# Varying an antibody Fv against a DUF2188 domain-containing protein

Our target is a DUF2188 domain-containing protein from Caulobacterales: MDVEKPTAMQIIVAWRDNKWVVLRNTTEVGAYAYRMHAMDMARTLSAEAQADGLECYMLVREQNGRWEEYPCPKP

Our starting Fv, numbered sequentially along each chain, is: VH: EVQLVQSGAEVKKPGSSVKVSCKASGYTITRLVFHWVRQAPGQGLEWIGEILLSNGITNYNQKFKDRATLTVDKSTSTAYMELSSLRSEDTAVYYCARQEIRRGSYIRFDIWGQGTLVTVSS VL: DIQMTQSPSSVSASVGDRVTITCKASQGSRLDFAWYQQKPGKSPKLLIYAAGNLYSGVPSRFSDSGSGTDFTLTISSLQPEDFATYFCQQNYNGTNTFGGGTKVEIK

In silico complex, binder last:
Amino acid sequence: MDVEKPTAMQIIVAWRDNKWVVLRNTTEVGAYAYRMHAMDMARTLSAEAQADGLECYMLVREQNGRWEEYPCPKP
Amino acid sequence: EVQLVQSGAEVKKPGSSVKVSCKASGYTITRLVFHWVRQAPGQGLEWIGEILLSNGITNYNQKFKDRATLTVDKSTSTAYMELSSLRSEDTAVYYCARQEIRRGSYIRFDIWGQGTLVTVSS
Amino acid sequence: DIQMTQSPSSVSASVGDRVTITCKASQGSRLDFAWYQQKPGKSPKLLIYAAGNLYSGVPSRFSDSGSGTDFTLTISSLQPEDFATYFCQQNYNGTNTFGGGTKVEIK
């Protein structure tokens, strides 16, 4: 049995330059005025990770500048 | 043990640029934010900006946004800070410092590089 | 914009004295604060973060407290190795700001 480390998706939701940017790994996939819309995109990315059998982890930089780790949102 | 090793001291002329490196060893980069902080001689600490090592997203102090560029090379676990249009006031020790992101994460720069002296003189 | 005032700028004290260092910020909370020690020629070292969490290896004589936007570092019984400059730090609205520093000198 080949015990290979699973491929993962990193989701980033970050306040930058007066908007919420969303990255899939290193690729920006959207920018939004409201956190709720960025989190909607994060749910879509999480569903994609699940469908592809990828481990998922999410990091959020809040409007106050604080970084936090979040569980990936369930689709 | 995790270490941050910075590039050596630099002497620069006004108007030029400097690029300082900070290499992380002994750690995975998936949850690391690197911060750049400088300290002019006899002065306090001044934050320049931050970069997430895993994907390169940045956040800058507005004071430096037009002159500072933070980048990463994930293959070598190395962060870079470039400061352009140097002036004598930019003479300082430049530090990198790490912050590890966790659930309930808070401000804590727990590991610092040894510092890089940048001297700007004519 | 955060205004951060650290006081005093210096203090001379004897071994065994209680030393108190205060940072005042215009905004924010103690959870967004950290305290650092810096000895001459060395990088800063983290002492305390997020409302009283001592960093690994930091002696229990170091503690913090806060009321509103006044945040205080206390060294309960000063030791010779505590000669250093101390800085507070706050992250607010995406910007990290450090206090001006407090130099603690042992008599």
């Amino acid at each position: 049995m080949d015990v290979e480390k699973p491929t993962a998706m990193q989701i980033i939701v970050a306040w930058r330059d007066n908007k919420w940017v969303v990255l899939r790994n290193t690729t920006e996939v959207g920018a939004y005025a409201y956190r709720m819309h960025a989190m909607d995109m994060a749910r879509t990315l999480s569903a994609e990770a699940q469908a592809d059998g990828l481990e998922c982890y999410m990091l959020v930089r809040e409007q106050n500048g604080r970084w936090e780790e979040y569980p990936c949102p369930k689709p | 043990e995790v270490q941050l090793v910075q590039s050596g001291a630099e002497v620069k002329k006004p108007g030029s640029s400097v690029k300082v490196s900070c290499k992380a060893s002994g750690y995975t980069i998936t949850r690391l934010v690197f911060h750049w902080v400088r300290q002019a001689p006899g002065q306090g600490l001044e934050w320049i900006g931050e970069i997430l090592l895993s994907n390169g997203i940045t956040n800058y102090n507005q004071k430096f946004k037009d002159r500072a560029t933070l980048t990463v090379d994930k293959s070598t676990s190395t962060a870079y800070m470039e400061l352009s249009s140097l002036r004598s006031e930019d003479t300082a020790v430049y530090y990198c410092a790490r912050q590890e992101i966790r659930r309930g994460s808070y401000i804590r720069f727990d590991i610092w590089g040894q510092g890089t002296l940048v001297t700007v003189s004519s | 914009d955060i205004q951060m005032t650290q006081s005093p700028s210096s203090v001379s004290a004897s071994v065994g004295d209680r030393v108190t260092i205060t940072c005042k910020a215009s905004q924010g909370s103690r959870l967004d604060f950290a305290w650092y020690q810096q000895k001459p020629g060395k990088s800063p070292k983290l002492l305390i973060y997020a409302a009283g969490n001592l960093y690994s290896g930091v002696p229990s004589r170091f503690s913090d407290s806060g009321s509103g936007t006044d945040f205080t570092l206390t060294i309960s019984s000063l030791q010779p190795e505590d000669f250093a400059t101390y800085f507070c730090q706050q992250n607010y609205n995406g910007t990290n700001t450090f206090g001006g520093g407090t130099k603690v000198e042992i008599k």

Every structure and binding outcome here comes from computation rather than experiment.

## The heavy chain's first and second loops

Taken as a whole, the heavy V33Y/N55L variant may well bind far less tightly than our baseline, the starting design, according to the prediction. Heavy Val33, in CDR-H1, rests against target Trp67. Heavy Asn55, in CDR-H2, hydrogen-bonds to the backbone of target Asn25 and touches Thr26. With both replaced, the antibody cannot be placed reliably. Crowding by tyrosine is plausible, but we cannot separate the two substitutions.

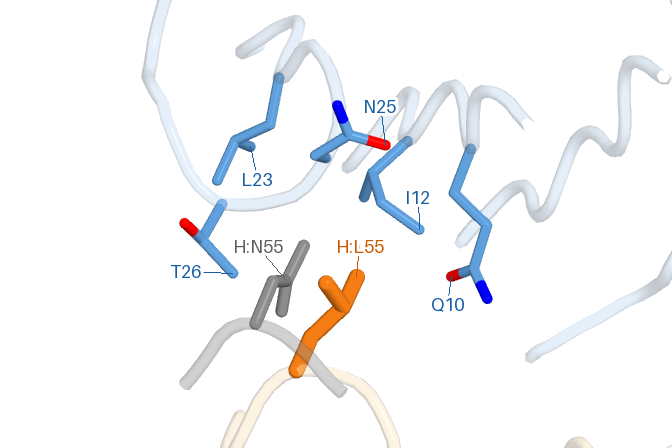
Heavy N55L near target Asn25 and Thr26, with the old side chain gray, the new one orange and the target's residues blue. Here and below, any dashes link polar atoms that lie close in one sampled model; the text follows the consensus of the predictions, so the two can differ.

For heavy E50R/I57L, the predicted change in binding is a large decrease. In CDR-H2, heavy Glu50 forms a salt bridge with target Arg61 and a hydrogen bond to Trp67, while heavy Ile57 lies against target Arg16 and Trp67. The variant gives no trustworthy complex. An arginine facing target Arg61 would turn attraction into repulsion, though the leucine may contribute too.

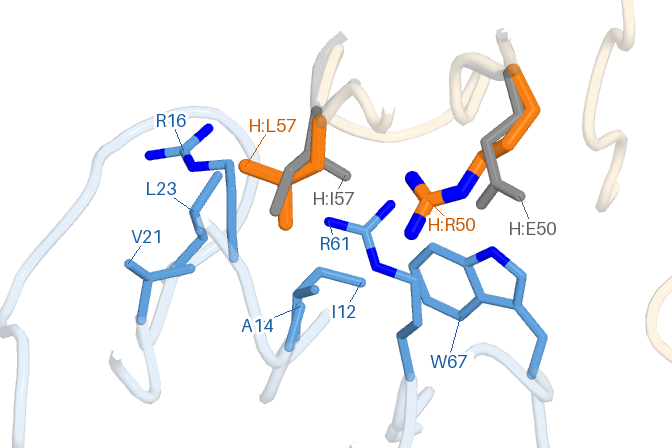
Heavy E50R/I57L, laid onto the earlier design's pose, with target Arg16, Arg61 and Trp67.

Modelling heavy I57P suggests essentially unchanged binding, so we keep the baseline. Proline gives up isoleucine's contacts with target Arg16 and Trp67 and finds no lasting replacement. Elsewhere, heavy Arg31 picks up target Tyr57, which may compensate.

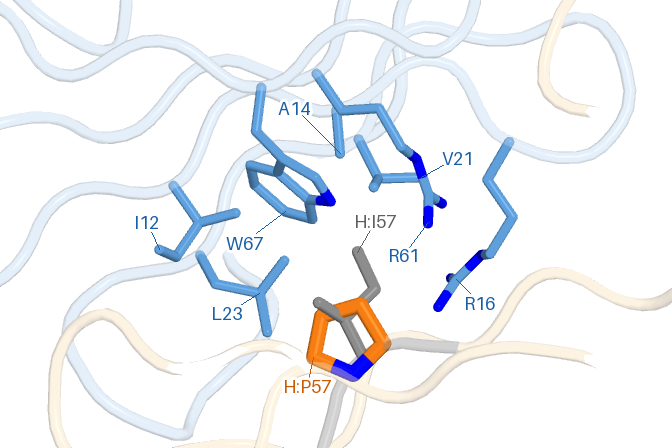
Heavy I57P with target Arg16, Leu23 and Trp67.

In the calculations, heavy S54I appears to be neutral and is not kept. This CDR-H2 serine hydrogen-bonds to target Gln10, whereas isoleucine only grazes Gln10 and Thr26. That hydrogen bond seems dispensable, as can happen when water is an equally good partner.

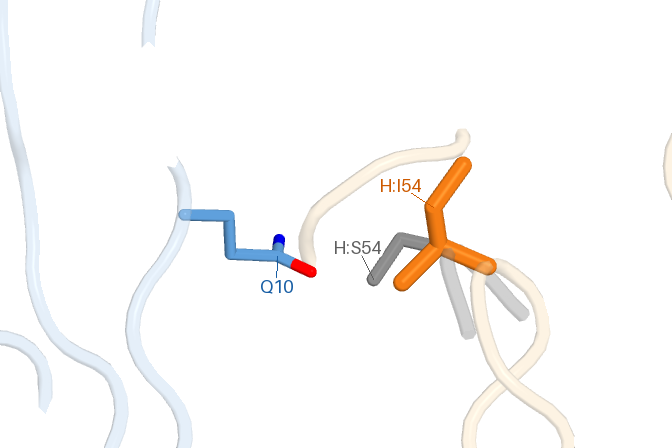
Heavy S54I beside target Gln10.

Honestly, heavy N55K looks like a big step backward in predicted binding. We remove the asparagine that bonds to the backbone of target Asn25, and no convincing arrangement emerges. This time position 55 alone is responsible. Perhaps the site cannot accommodate a longer side chain, particularly a charged one.

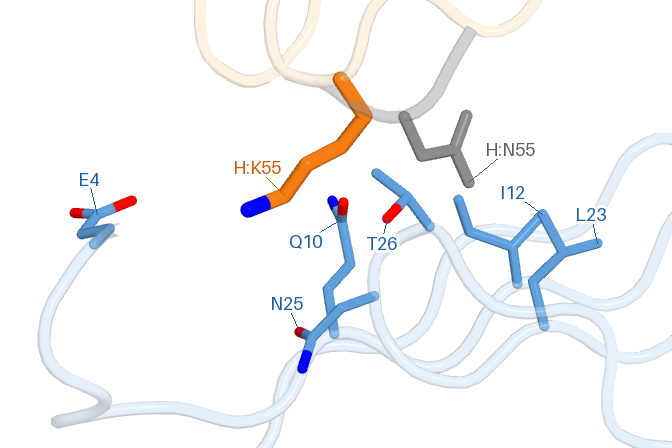
Heavy N55K with target Ile12, Leu23, Asn25 and Thr26.

So, heavy T30F versus the baseline: the variant is predicted to bind tighter. In CDR-H1, heavy Thr30 touches target Tyr57 and bonds through its backbone to Gln10. Phenylalanine loses that bond but lies against both Tyr57 and Leu59, a surface that should suit an aromatic ring. Contacts shift farther away too, with light Asn93 gaining a hydrogen bond to target Trp15. We carry T30F forward.

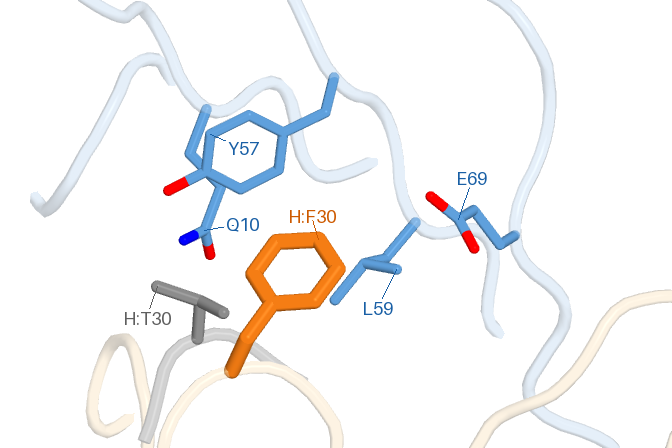
Heavy T30F with target Gln10, Tyr57 and Leu59.

## The heavy chain's third loop

Taken alone, heavy R103Y may well bind less tightly than the new baseline, the model says. This CDR-H3 arginine only brushes the target from Glu68 to Pro71, and tyrosine makes no consistent contact. A positive charge near target Glu68 and Glu69 may help even without a salt bridge.

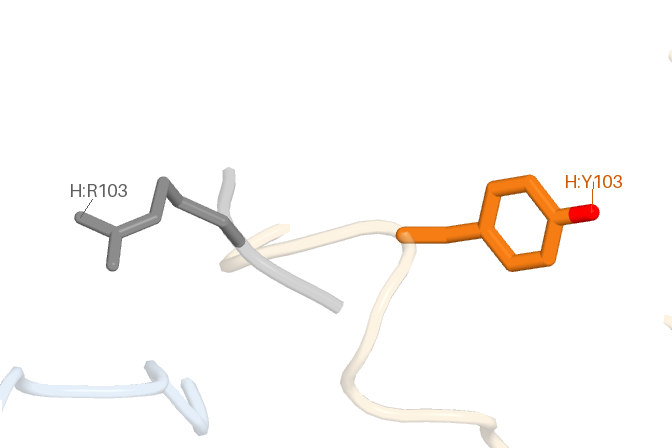
Heavy R103Y, with the old binder laid onto the new pose and no target residue close enough to draw.

For heavy R103I, the computed change is a decrease in binding. Isoleucine does settle against target Glu69, but heavy Phe30 loses target Leu59. Both replacements remove the charge, which fits the idea that electrostatics matters more here than close packing. Arginine stays.

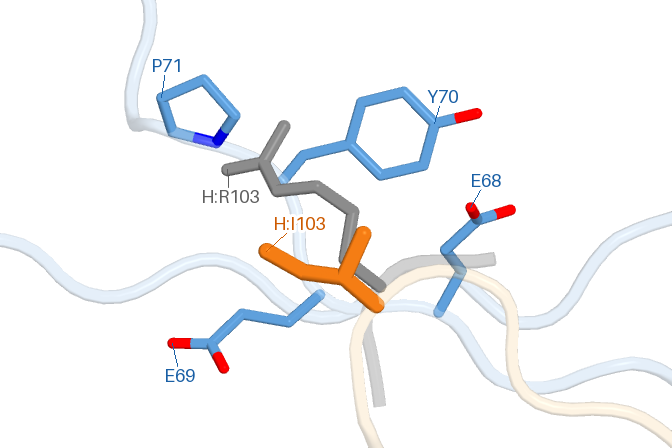
Heavy R103I with target Glu68, Glu69, Tyr70 and Pro71.

## Around the target's Asn64 loop

Modelling heavy I57L with light N91K suggests poorer binding. Heavy Leu57 keeps target Trp67 but trades Arg16 and Leu23 for Arg61. In CDR-L3, light Lys91 preserves asparagine's hydrogen bond to the backbone of target Gly65 but loses its contact with Asn64. Either substitution could carry the cost, and we keep neither.

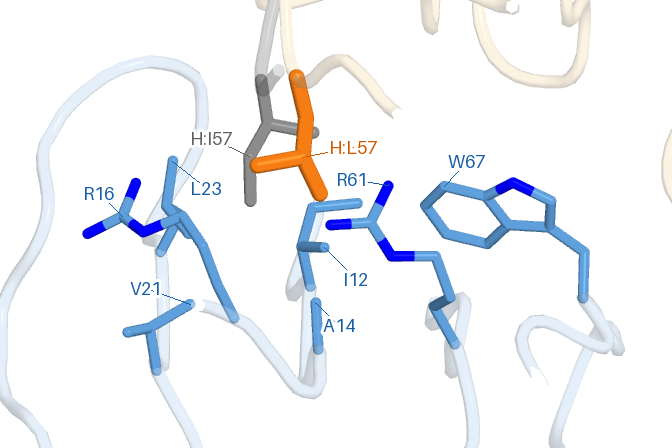
Heavy I57L with target Arg16, Leu23, Arg61 and Trp67.

In the calculations, light D32L appears to compromise binding. The CDR-L1 aspartate hydrogen-bonds to target Asn64, while leucine merely skims Arg66. An amide and a positive charge probably make better neighbours for a carboxylate than for a hydrocarbon, and the aspartate remains.

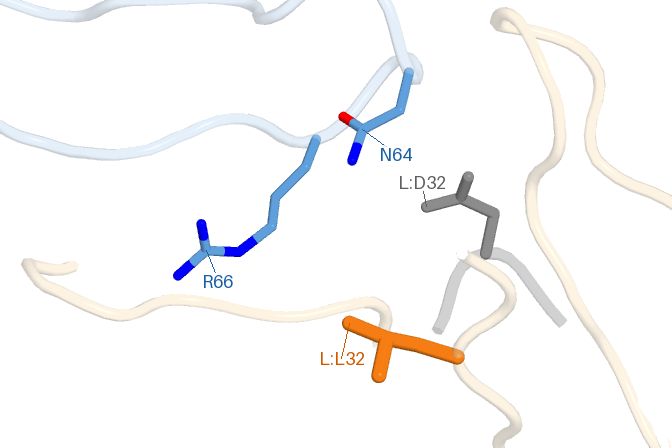
Light D32L with target Asn64 and Arg66.

## The heavy chain across the target's strands

Frankly, heavy F30T/N55A looks like a large improvement in predicted binding, and it becomes the baseline. Heavy Thr30 recovers its backbone bond to target Gln10 and gives up the ring's packing. Heavy Ala55 loses the bond to target Asn25 and sits lightly against Ile12, Leu23 and Asn25.

Notice that this variant differs from the start only by N55A, yet outranks a design that already beats the start. That points to alanine. Its sparse contacts do not explain the gain, but a preference for small size would also fit the lysine and leucine variants. We have not seen alanine paired with heavy Phe30.

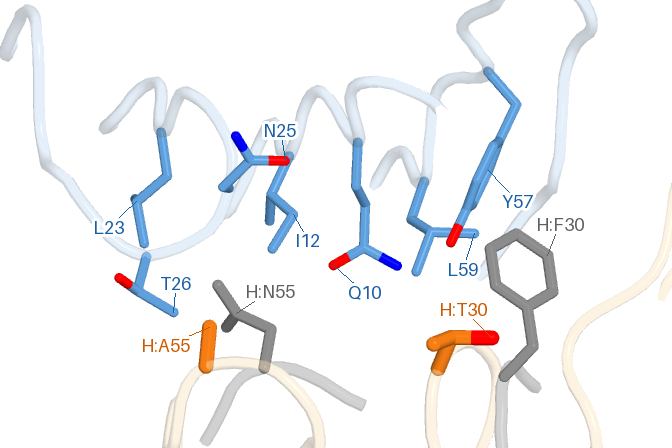
Heavy F30T/N55A with target Gln10, Ile12, Leu23, Asn25 and Tyr57.

So, heavy I57M versus the baseline: they are predicted to bind about the same. Isoleucine now contacts target Ala14 and Leu23, and the flexible methionine reaches Arg16 and Trp67 as well. Meanwhile, heavy Thr30 loses its bond to target Gln10. Broader contact brings no net benefit, and isoleucine stays.

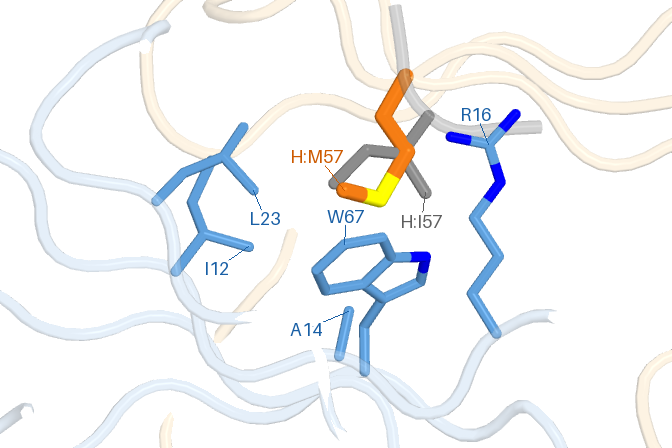
Heavy I57M with target Ala14, Arg16, Leu23 and Trp67.

On its own, heavy I57S is expected to bind less tightly than the baseline. Serine lets go of target Ala14 and Leu23 and scarcely reaches Arg16. Methionine is tolerated, as is proline on the starting design, so nonpolar character may matter more here than exact shape.

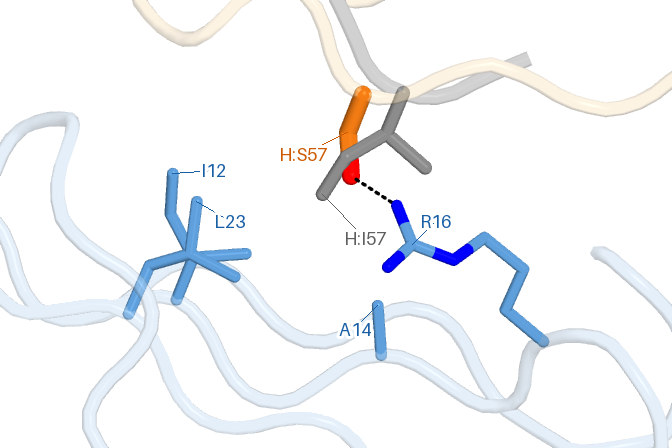
Heavy I57S with target Ala14, Arg16 and Leu23.

For heavy V33M, predicted binding goes down. Methionine still meets target Trp67, as valine does, but look at heavy Glu50: it loses both its salt bridge to target Arg61 and its hydrogen bond to Trp67. Extra bulk at position 33 may disturb those interactions, a reading consistent with the earlier tyrosine variant.

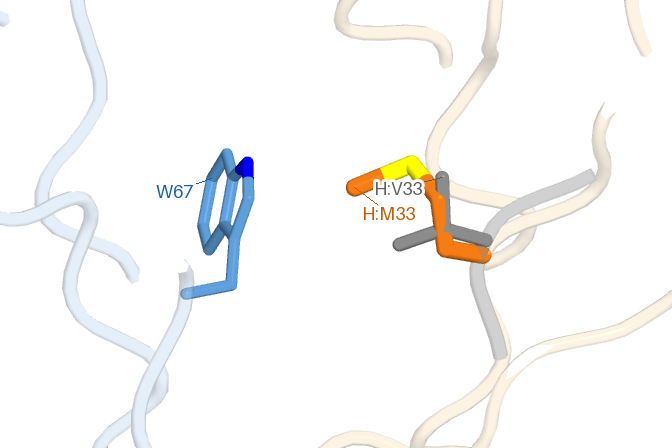
Heavy V33M beside target Trp67.

Modelling heavy I101T suggests weaker binding. This CDR-H3 isoleucine spans target Leu59, Trp67, Glu68 and Glu69. Threonine retains only Leu59 and Trp67, and the backbone of heavy Gly104 loses its bond to target Glu68. The smaller, more polar side chain probably covers this patch less well, and the baseline stands.

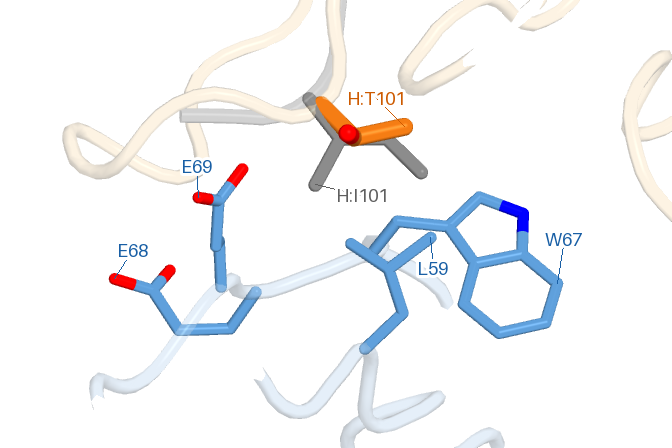
Heavy I101T with target Leu59, Trp67, Glu68 and Glu69.

## The light chain's third loop and the heavy chain's first

In the calculations, light N91L appears to boost binding, and we carry it forward. In this baseline, asparagine makes only glancing contact with target Asn64 and Gly65. Leucine nestles against Gly65 and Arg66, while heavy Asn59 and the backbone of light Gly94 gain hydrogen bonds to target Arg61. Glycine leaves its backbone exposed and arginine has a hydrocarbon stem, so both can plausibly support a leucine.

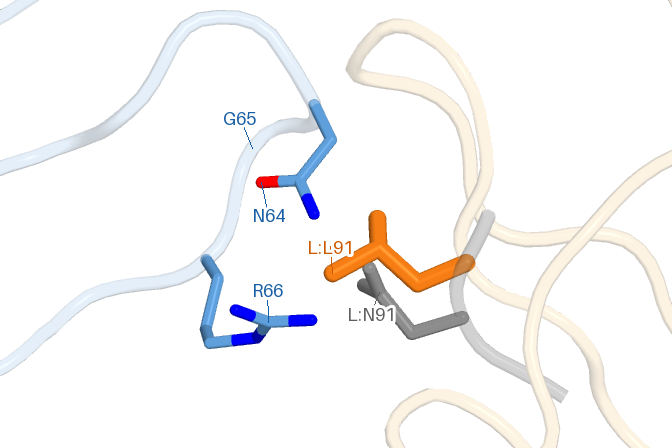
Light N91L with target Asn64, Gly65 and Arg66.

Honestly, heavy F34M looks like a wash in the prediction. Neither side chain at this CDR-H1 position engages the target in a sustained way, which fits the lack of effect. We keep phenylalanine.

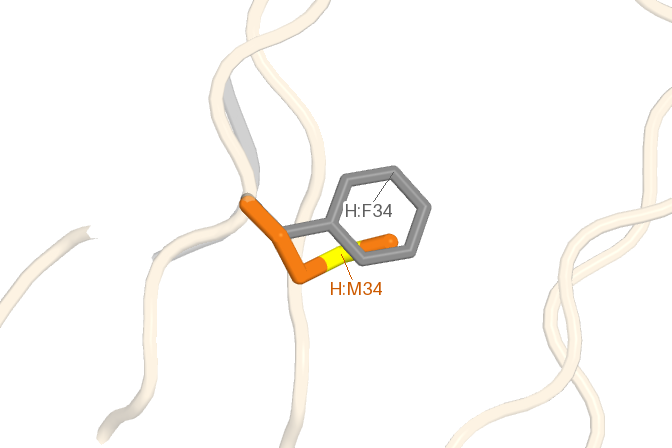
Heavy F34M, with no target residue close enough to draw.

## The whole interface

The best design overall carries heavy N55A and light N91L, and is predicted to bind far better than the start, in a confidently modelled complex.

Its sequence is: VH: EVQLVQSGAEVKKPGSSVKVSCKASGYTITRLVFHWVRQAPGQGLEWIGEILLSAGITNYNQKFKDRATLTVDKSTSTAYMELSSLRSEDTAVYYCARQEIRRGSYIRFDIWGQGTLVTVSS VL: DIQMTQSPSSVSASVGDRVTITCKASQGSRLDFAWYQQKPGKSPKLLIYAAGNLYSGVPSRFSDSGSGTDFTLTISSLQPEDFATYFCQQLYNGTNTFGGGTKVEIK

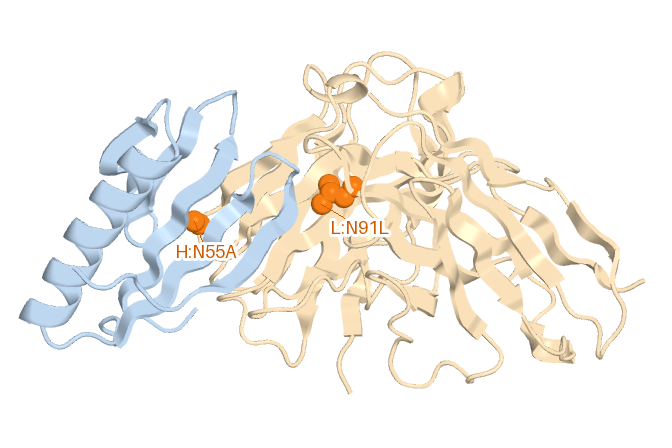
The final complex, with the target pale blue, the binder pale orange and the side chains that differ from the start as orange spheres.

What does this target want? The predictions favor nonpolar cover over its strands: heavy Val33, Leu52 and Ile101 around target Trp67, and heavy Ile57 against target Ile12 and Leu23. Around that patch they favor complementary charges, with heavy Glu50 facing target Arg61, heavy Arg31 facing target Glu69, light Asp32 facing target Arg66, and arginine retained at heavy 103. They also favor a small alanine at heavy 55 and a leucine at light 91.

They argue against lysine at heavy 55, extra bulk at heavy 33, small polar residues at heavy 57 and 101, and replacing the charge at heavy 103 or light 32 with a hydrophobic side chain. Reversing the charge at heavy 50 also looks risky, although we see it only alongside another substitution.